Interviewer: The target is an NMD3 family protein from Pseudomonas.

Target sequence: MDKHQQGHKETLNQPQHHDRDKAHQHLAGSAHCTGCDAYFNAGRWSWQRTAGSQPEDTTCPACQRIAANDAAGNVVLSGAFLQAHREEILNLIRNTEEMERKEHALERLIGISEEDGKVMVGTTGIHLANRIGHALEAAYDGSVKYTYTENETHLDVTWERN

Starting minibinder: NPNATLLELYREIRRRRGGRPMTYRELQRDIVRLFNAAEEAGDEAMAKMYQDHILSVATFMKEYGLPGVDVDPDELAAIDAQ

Structure prediction before any mutation:
């Protein structure tokens, strides 16, 4: 996919995350993601198929990130409150994803893991990571910090409550 | 101005760059720089405003595939109207 654009854009040295998000730029009309059943119509991914369309099978940018374990957003949760309220916090994270993906098909969880008493959340887009950070602060207060990359669209969120 | 719309923010950024056209990617980079500076300065109201606009531009670029395209002020006005 990105190799078809290599003559002009490789001299700009774009990060791979941006290249994957650009992958749908060469779609000729409508497309269907065989991984999650999202549809590409009129330049946009959503959950609705255009009646009468004959979409081309593909893999949407979100499913590509999931398969590559390539997070656009990362949320790291820590603190004693997390330890005491783990199940309820995990439910809030999952509910936040459920609501977000209804309106934005490419905003999904990649995974939730635990390491050294912290919870690590990967997302396919920065909007979901931002929503999780705000949802945690609204529901449980704590200390939240957002760090965006200037060179590519990536978001790191940290939330801590003791 | 913590109540600035995305269009107003774009016009201010463009004015400071000499009024030259800029891409959505360049706009996003400049808003991120402003957000980081506001965070460092402890200016919560400005940081919130920049953050909201970072998300709007990121969603637009991702869903329409336009990071290398010059910003169209009418599209920013449409984003602000949502």
């Amino acid at each position: 996919m990105d190799k078809h654009q290599q003559g002009h854009k490789e001299t700009l040295n774009q990060p791979q995350h941006h290249d994957r998000d650009k992958a749908h730029q060469h779609l000729a009309g409508s497309a269907h993601c065989t991984g999650c059943d999202a549809y590409f119509n009129a330049g946009r991914w959503s959950w609705q198929r255009t009646a009468g369309s004959q979409p081309e099978d593909t893999t949407c940018p979100a499913c590509q990130r999931i398969a590559a374990n390539d997070a656009a957003g990362n949320v790291v949760l820590s603190g004693a409150f997390l330890q005491a309220h783990r199940e309820e916090i995990l439910n809030l994270i999952r509910n936040t994803e459920e609501m977000e993906r209804k309106e934005h098909a490419l905003e999904r969880l990649i995974g939730i893991s635990e390491e050294d008493g912290k919870v690590m959340v990967g997302t396919t887009g920065i909007h979901l990571a931002n929503r999780i950070g705000h949802a945690l602060e609204a529901a449980y207060d704590g200390s939240v910090k957002y760090t965006y990359t200037e060179n590519e669209t990536h978001l790191d969120v940290t939330w801590e409550r003791n | 101005n913590p109540n600035a719309t995305l269009l107003e923010l774009y016009r201010e950024i463009r004015r400071r760059r000499g009024g030259r056209p800029m891409t959505y990617r360049e706009l996003q980079r400049d808003i991120v720089r402003l957000f980081n500076a506001a965070e460092e300065a402890g200016d919560e109201a400005m940081a919130k405003m920049y953050q909201d606009h970072i998300l709007s531009v990121a969603t637009f670029m991702k869903e329409y595939g336009l990071p290398g395209v010059d910003v169209d002020p009418d599209e920013l006005a449409a984003i602000d109207a949502q």

All structures and binding outcomes discussed here are computed, not measured.

What happens with phenylalanine in place of Leu55, on the binder's third helix?

Designer: It is predicted to diminish binding sharply. Leucine nestles against the target's Ile126, His127 and Asn130. The ring may be too bulky there, but the mutant cannot be placed reliably, so its contacts are unknown. The starting design remains the parent.

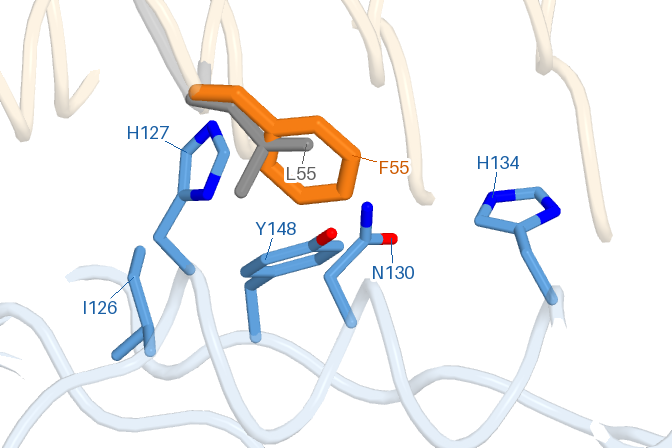
Phenylalanine in place of binder Leu55, overlaid on the parent's pose, with the old side chain gray, the new one orange and target Ile126, His127 and Asn130 blue. Only one of the repeated predictions is pictured each time, with dashes for its possible hydrogen bonds; the discussion ignores those that don't recur across predictions.

Interviewer: And glutamate in place of Arg33, on the second helix?

Designer: Predicted binding hardly changes, and arginine stays. It forms a salt bridge with the target's Glu150, whereas glutamate finds no lasting partner. The binder shifts and its Gln28 meets target Glu152, which may offset the loss.

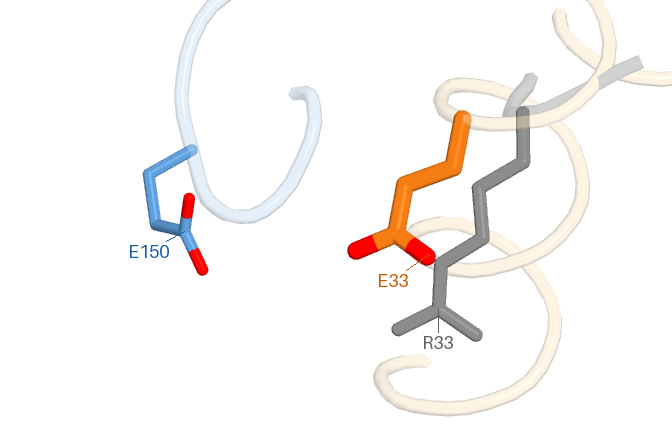
Glutamate in place of binder Arg33, with target Glu150.

Interviewer: What about glutamate in place of Lys62, on the third helix?

Designer: That mutant outperforms in silico and becomes the parent. Lysine touches the target's Leu106, pairs with Glu107 and hydrogen-bonds to the Thr124 backbone. Glutamate trades these for a backbone hydrogen bond with target His24. The benefit may come from the shifted pose, in which binder Arg25 forms a salt bridge with target Asp21 and binder Gln28 hydrogen-bonds to target Thr153.

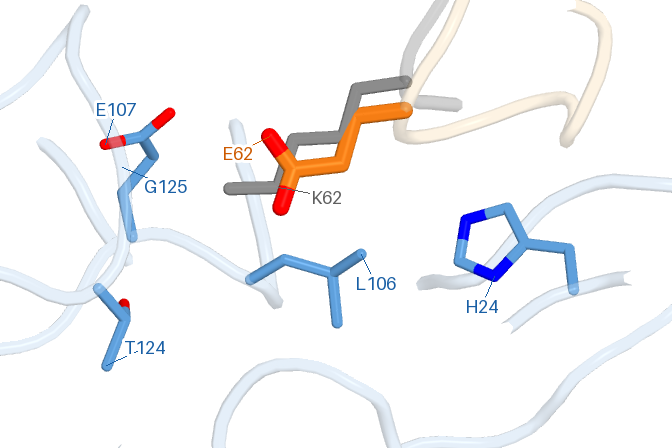
Glutamate in place of binder Lys62, with target His24, Leu106, Glu107 and Thr124.

Interviewer: On the same helix, how does tyrosine in place of Ile54 fare?

Designer: It is expected to hurt, so isoleucine stays. Both residues rest against the target's Tyr148, and tyrosine also reaches Ile126. However, binder Ala58 loses its own contact with Ile126, and binder Arg25 loses its salt bridge. The larger side chain seems to displace its neighbours.

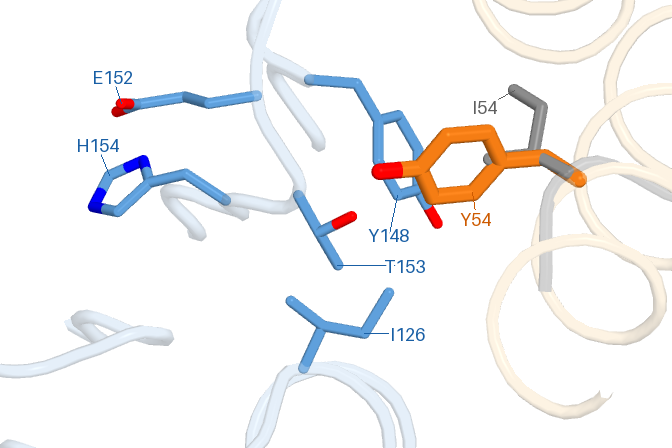
Tyrosine in place of binder Ile54, with the parent overlaid on the new pose, near target Ile126 and Tyr148.

Interviewer: What does phenylalanine in place of Leu55 do in the current parent?

Designer: It underperforms badly in silico again and is dropped. The ring keeps leucine's target partners, Ile126, His127 and Asn130, and adds Tyr148, but the binder moves and its Arg25 salt bridge breaks. Leucine's shape probably matters more here than extra surface.

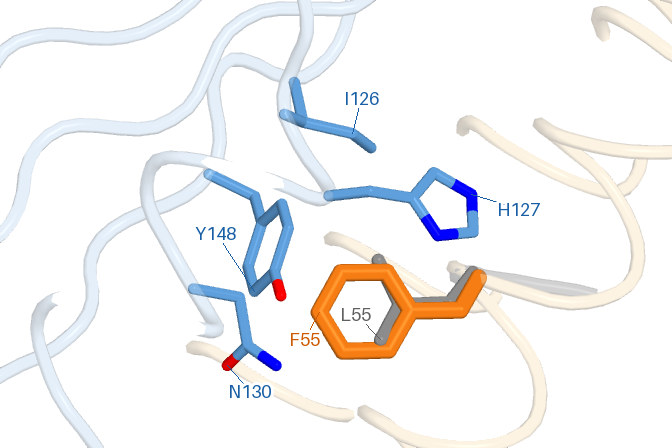
Phenylalanine in place of binder Leu55, with the parent overlaid on the new pose, near target Ile126, His127, Asn130 and Tyr148.

Interviewer: And tyrosine in place of Gln28, on the second helix?

Designer: This swap is expected to enhance affinity and is carried forward. Glutamine's hydrogen bond to target Thr153 gives way to a ring lying against both Thr153 and Ile126. Covering that partly hydrophobic patch apparently outweighs losing the salt bridge from binder Arg25 to target Asp21.

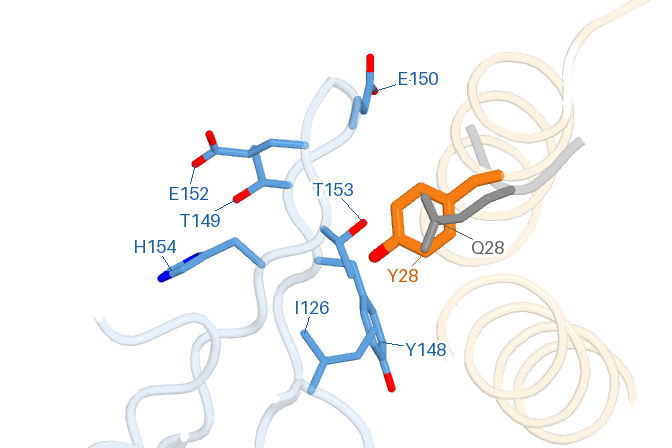
Tyrosine in place of binder Gln28, with target Ile126, Tyr148 and Thr153.

Interviewer: One helical turn along, what about leucine in place of Val32?

Designer: Predicted affinity falls steeply, so valine stays. Either residue contacts the target's Tyr148 and Glu150. With leucine, though, binder Tyr28 leaves target Ile126 and Thr153, and binder Gln51 no longer leans on Tyr148. One extra carbon may be enough to prop the surfaces apart.

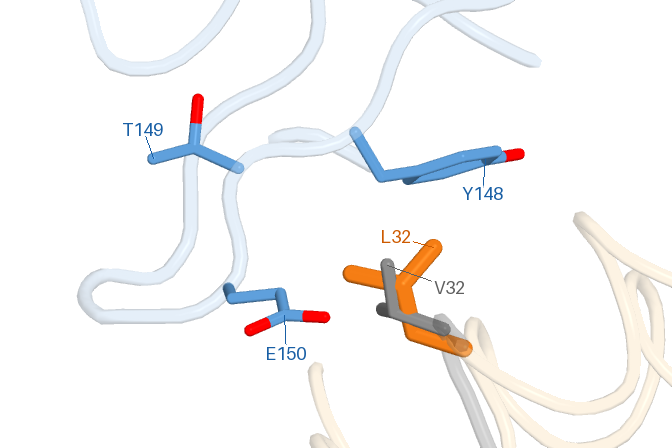
Leucine in place of binder Val32, with target Tyr148, Thr149 and Glu150.

Interviewer: Back on the third helix, how about threonine in place of Glu62?

Designer: The two are level in silico, and the parent is unchanged. In this parent, glutamate only grazes the target's His24 and Leu106. Threonine settles against Leu106 with no evident gain, which suggests that a negative charge is not essential here.

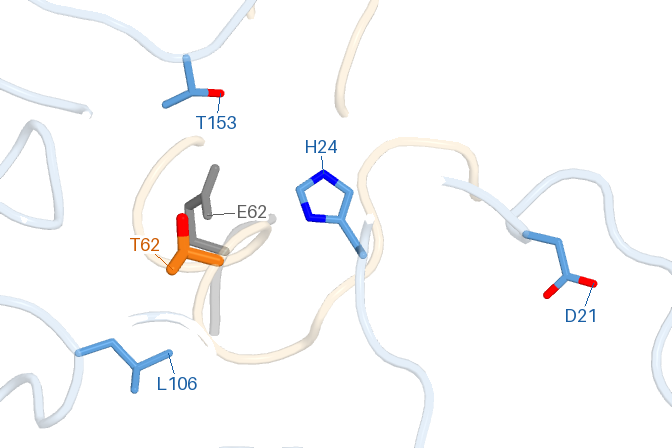
Threonine in place of binder Glu62, with target His24 and Leu106.

Interviewer: What comes of lysine in place of Val69, in the loop after that helix?

Designer: It is expected neither to help nor to hurt, and it is not kept. Neither residue holds a stable contact with the target. Changes elsewhere may cancel out: binder Arg25 and Phe35 engage target Asp21 and Tyr146, respectively, while binder Glu63 loses its backbone hydrogen bond with target Trp45.

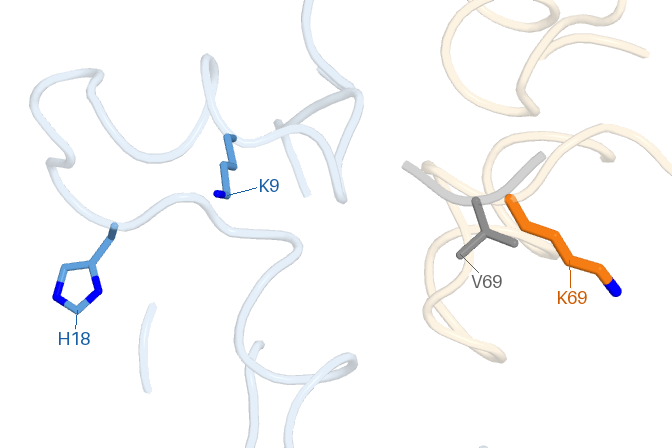
Lysine in place of binder Val69, with target Lys9 and His18.

Interviewer: And the opposite charge, aspartate in place of Val69?

Designer: Predicted binding is again about the same, so the parent stands. Aspartate has no steady target partner either, and the same backbone bond to target Trp45 goes. Charge appears to count for little at this loop position.

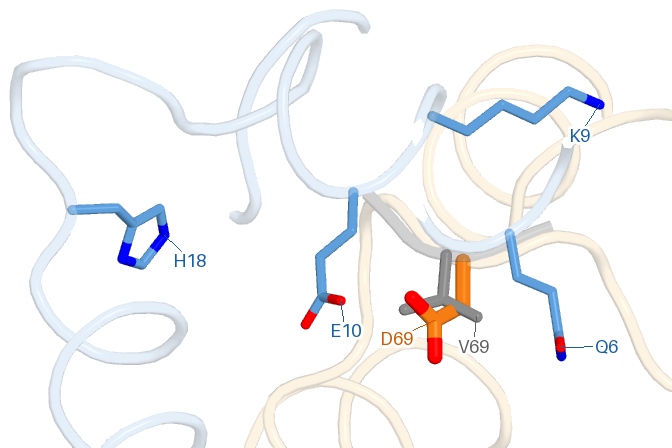
Aspartate in place of binder Val69, with target Gln6, Lys9, Glu10 and His18.

Interviewer: What about phenylalanine in place of Gln51, on the third helix?

Designer: That is expected to reduce affinity greatly, and it is discarded. Glutamine hydrogen-bonds to the target's Asn130, His134 and Tyr148. Phenylalanine presses against Asn130, Tyr146 and Tyr148 but cannot supply those bonds, a likely reason for the drop. Binder Tyr28 also loses target Ile126, and the backbone bond to target Trp45 breaks.

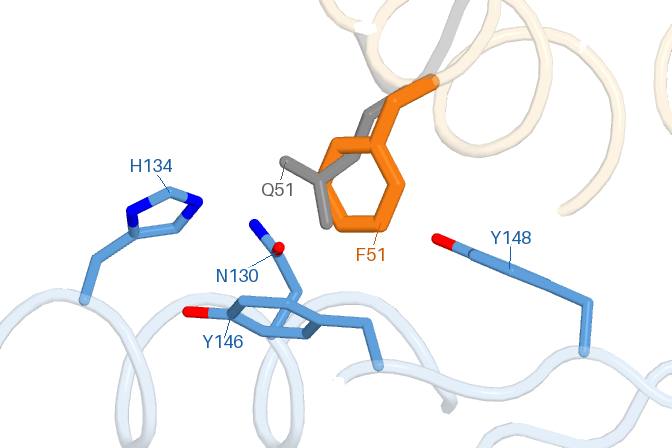
Phenylalanine in place of binder Gln51, with target Asn130, His134, Tyr146 and Tyr148.

Interviewer: How does asparagine in place of Val69 do in the loop?

Designer: It is predicted to boost binding, making this mutant the parent. Like valine, asparagine has no persistent target contact, so its own contacts do not explain the result. The effect may be indirect, since the pose adjusts and binder Thr59 meets target His127.

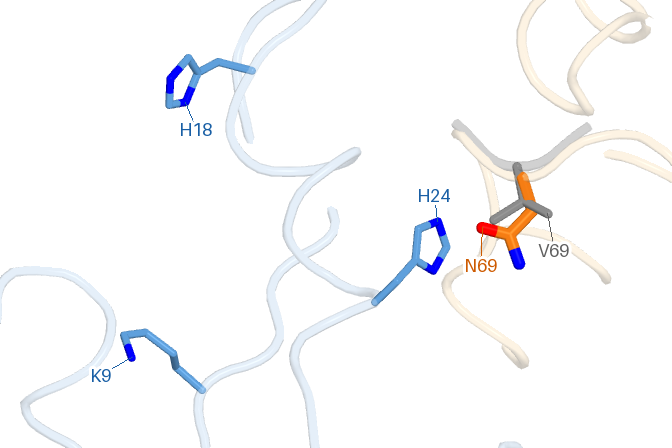
Asparagine in place of binder Val69, with target Lys9, His18 and His24.

Interviewer: And phenylalanine in place of Ile54, on the third helix?

Designer: The mutant underperforms in silico by a wide margin, so isoleucine remains. The ring still touches target Tyr148, but binder Val32 loses that residue, binder Gln51 loses its bond to target His134, and binder Thr59 leaves target His127. Taken with the tyrosine mutant, this suggests that an aromatic ring crowds position 54.

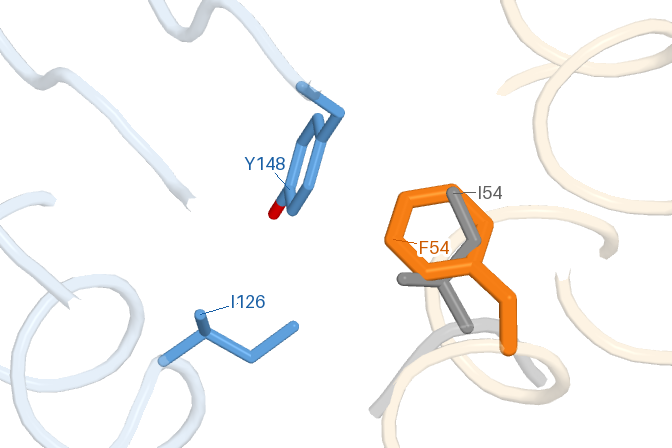
Phenylalanine in place of binder Ile54, with target Ile126 and Tyr148.

Interviewer: What happens with arginine in place of Glu62?

Designer: There is no real change in predicted binding, and glutamate stays. Both touch target Leu106, and arginine turns a like-charge approach to target Glu107 into a salt bridge. Binder Phe35 gains target Tyr146, but binder Tyr28 and Thr59 lose contacts, perhaps cancelling the benefit. Since arginine matches glutamate, charge alone is unlikely to explain the earlier gain over lysine.

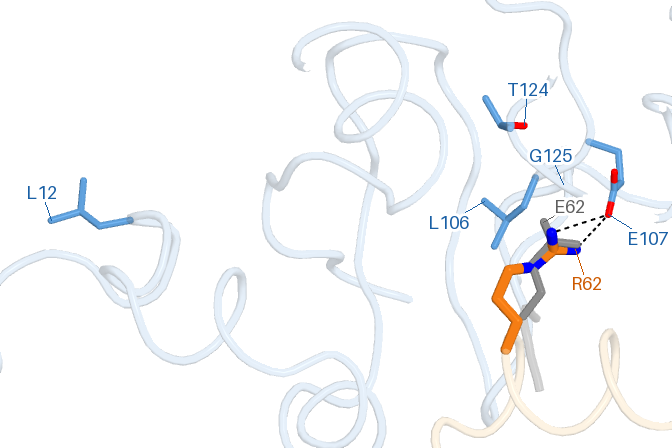
Arginine in place of binder Glu62, with target Leu106 and Glu107.

Interviewer: Nearby on that helix, what about lysine in place of Thr59?

Designer: It ties with the parent in silico and is not adopted. Threonine contacts the target's His104 and His127, while lysine keeps only His104. Other contacts seem to balance, as binder Leu55 gains a backbone hydrogen bond to His127 and binder Arg25 reaches target Glu152, while binder Tyr28 and Glu63 give up some of theirs.

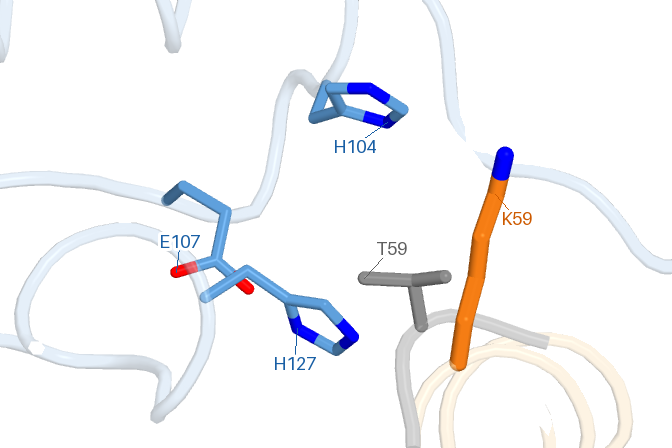
Lysine in place of binder Thr59, with target His104, Glu107 and His127.

Interviewer: And lysine in place of Arg25, on the second helix?

Designer: Expected affinity holds steady, so arginine is retained. It hydrogen-bonds to target Thr153, whereas lysine merely brushes target Asn151. Binder Gly65 also loses a backbone hydrogen bond to target His24. Neither bond appears critical.

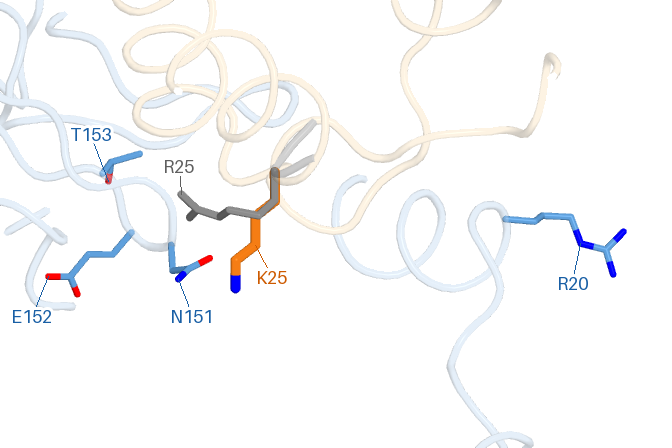
Lysine in place of binder Arg25, with target Asn151, Glu152 and Thr153.

Interviewer: How about phenylalanine in place of Tyr28, on the same helix?

Designer: The swap is predicted to diminish binding, and tyrosine stays. Both rings lie against the target's Ile126 and Thr153, so the local contacts do not explain the difference. The hydroxyl may help set the pose. Without it, binder Arg25 gains target Glu152, but binder Thr59 leaves target His104 and His127, and the backbone bond to target Trp45 is lost.

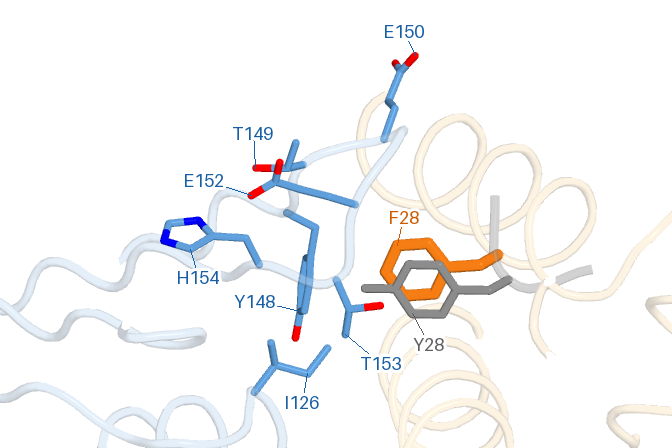
Phenylalanine in place of binder Tyr28, with target Ile126, Tyr148 and Thr153.

Interviewer: What does glutamate in place of Gln51 do on the third helix?

Designer: It is expected to help, and it is kept. In this parent, glutamine hydrogen-bonds to the target's His134 and Tyr148. Glutamate bonds to Asn130 and Tyr148 and still rests against the latter. With nearly the same shape, it is a stronger hydrogen-bond acceptor, which may suit these polar partners. Elsewhere, binder Glu62 meets target Glu107, and binder Gly65 loses its bond to target His24.

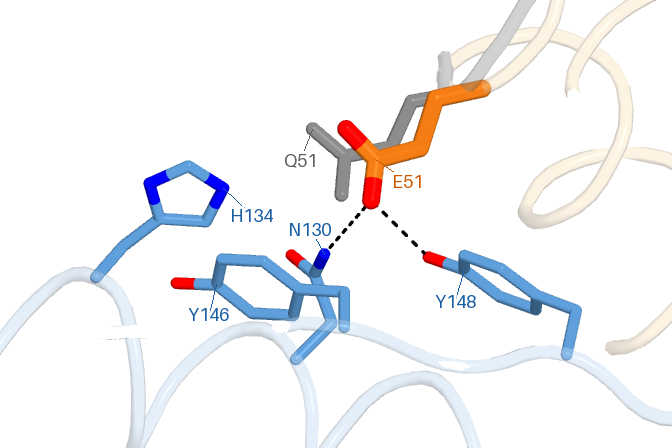
Glutamate in place of binder Gln51, with target Asn130, His134, Tyr146 and Tyr148.

Interviewer: Which design comes out best overall?

Designer: That mutant, which far outperforms the starting design in silico and has a confidently predicted interface. It carries tyrosine in place of Gln28, glutamate in place of both Gln51 and Lys62, and asparagine in place of Val69.

Final sequence: NPNATLLELYREIRRRRGGRPMTYRELYRDIVRLFNAAEEAGDEAMAKMYEDHILSVATFMEEYGLPGNDVDPDELAAIDAQ

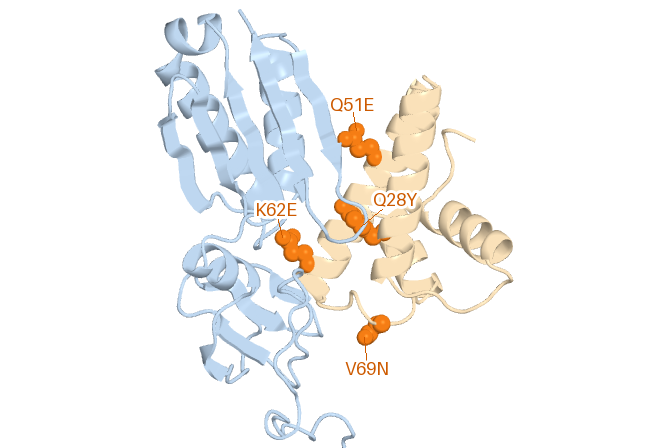
The final complex, with the target pale blue, the binder pale orange and the side chains that differ from the start as orange spheres.

Interviewer: So what does this target want from a binder?

Designer: The predictions favor a close fit of the binder's second and third helices around the target's Ile126 and Tyr148. On the binder, that means aliphatic side chains of the present size at Val32, Ile54 and Leu55, a tyrosine with its hydroxyl at position 28, and a hydrogen-bonding residue at 51, preferably glutamate, facing target Asn130 and Tyr148.

They also favor asparagine at binder position 69 and glutamate over lysine at 62, for less clear reasons. Threonine or arginine at 62 does about as well as glutamate, and positions 25, 33 and 59 tolerate the swaps tried. The things to avoid are aromatic rings at 51, 54 and 55, and leucine at 32. Those swaps can keep or even add local contacts while costing others elsewhere, so each side chain has to be judged by its effect on the whole interface.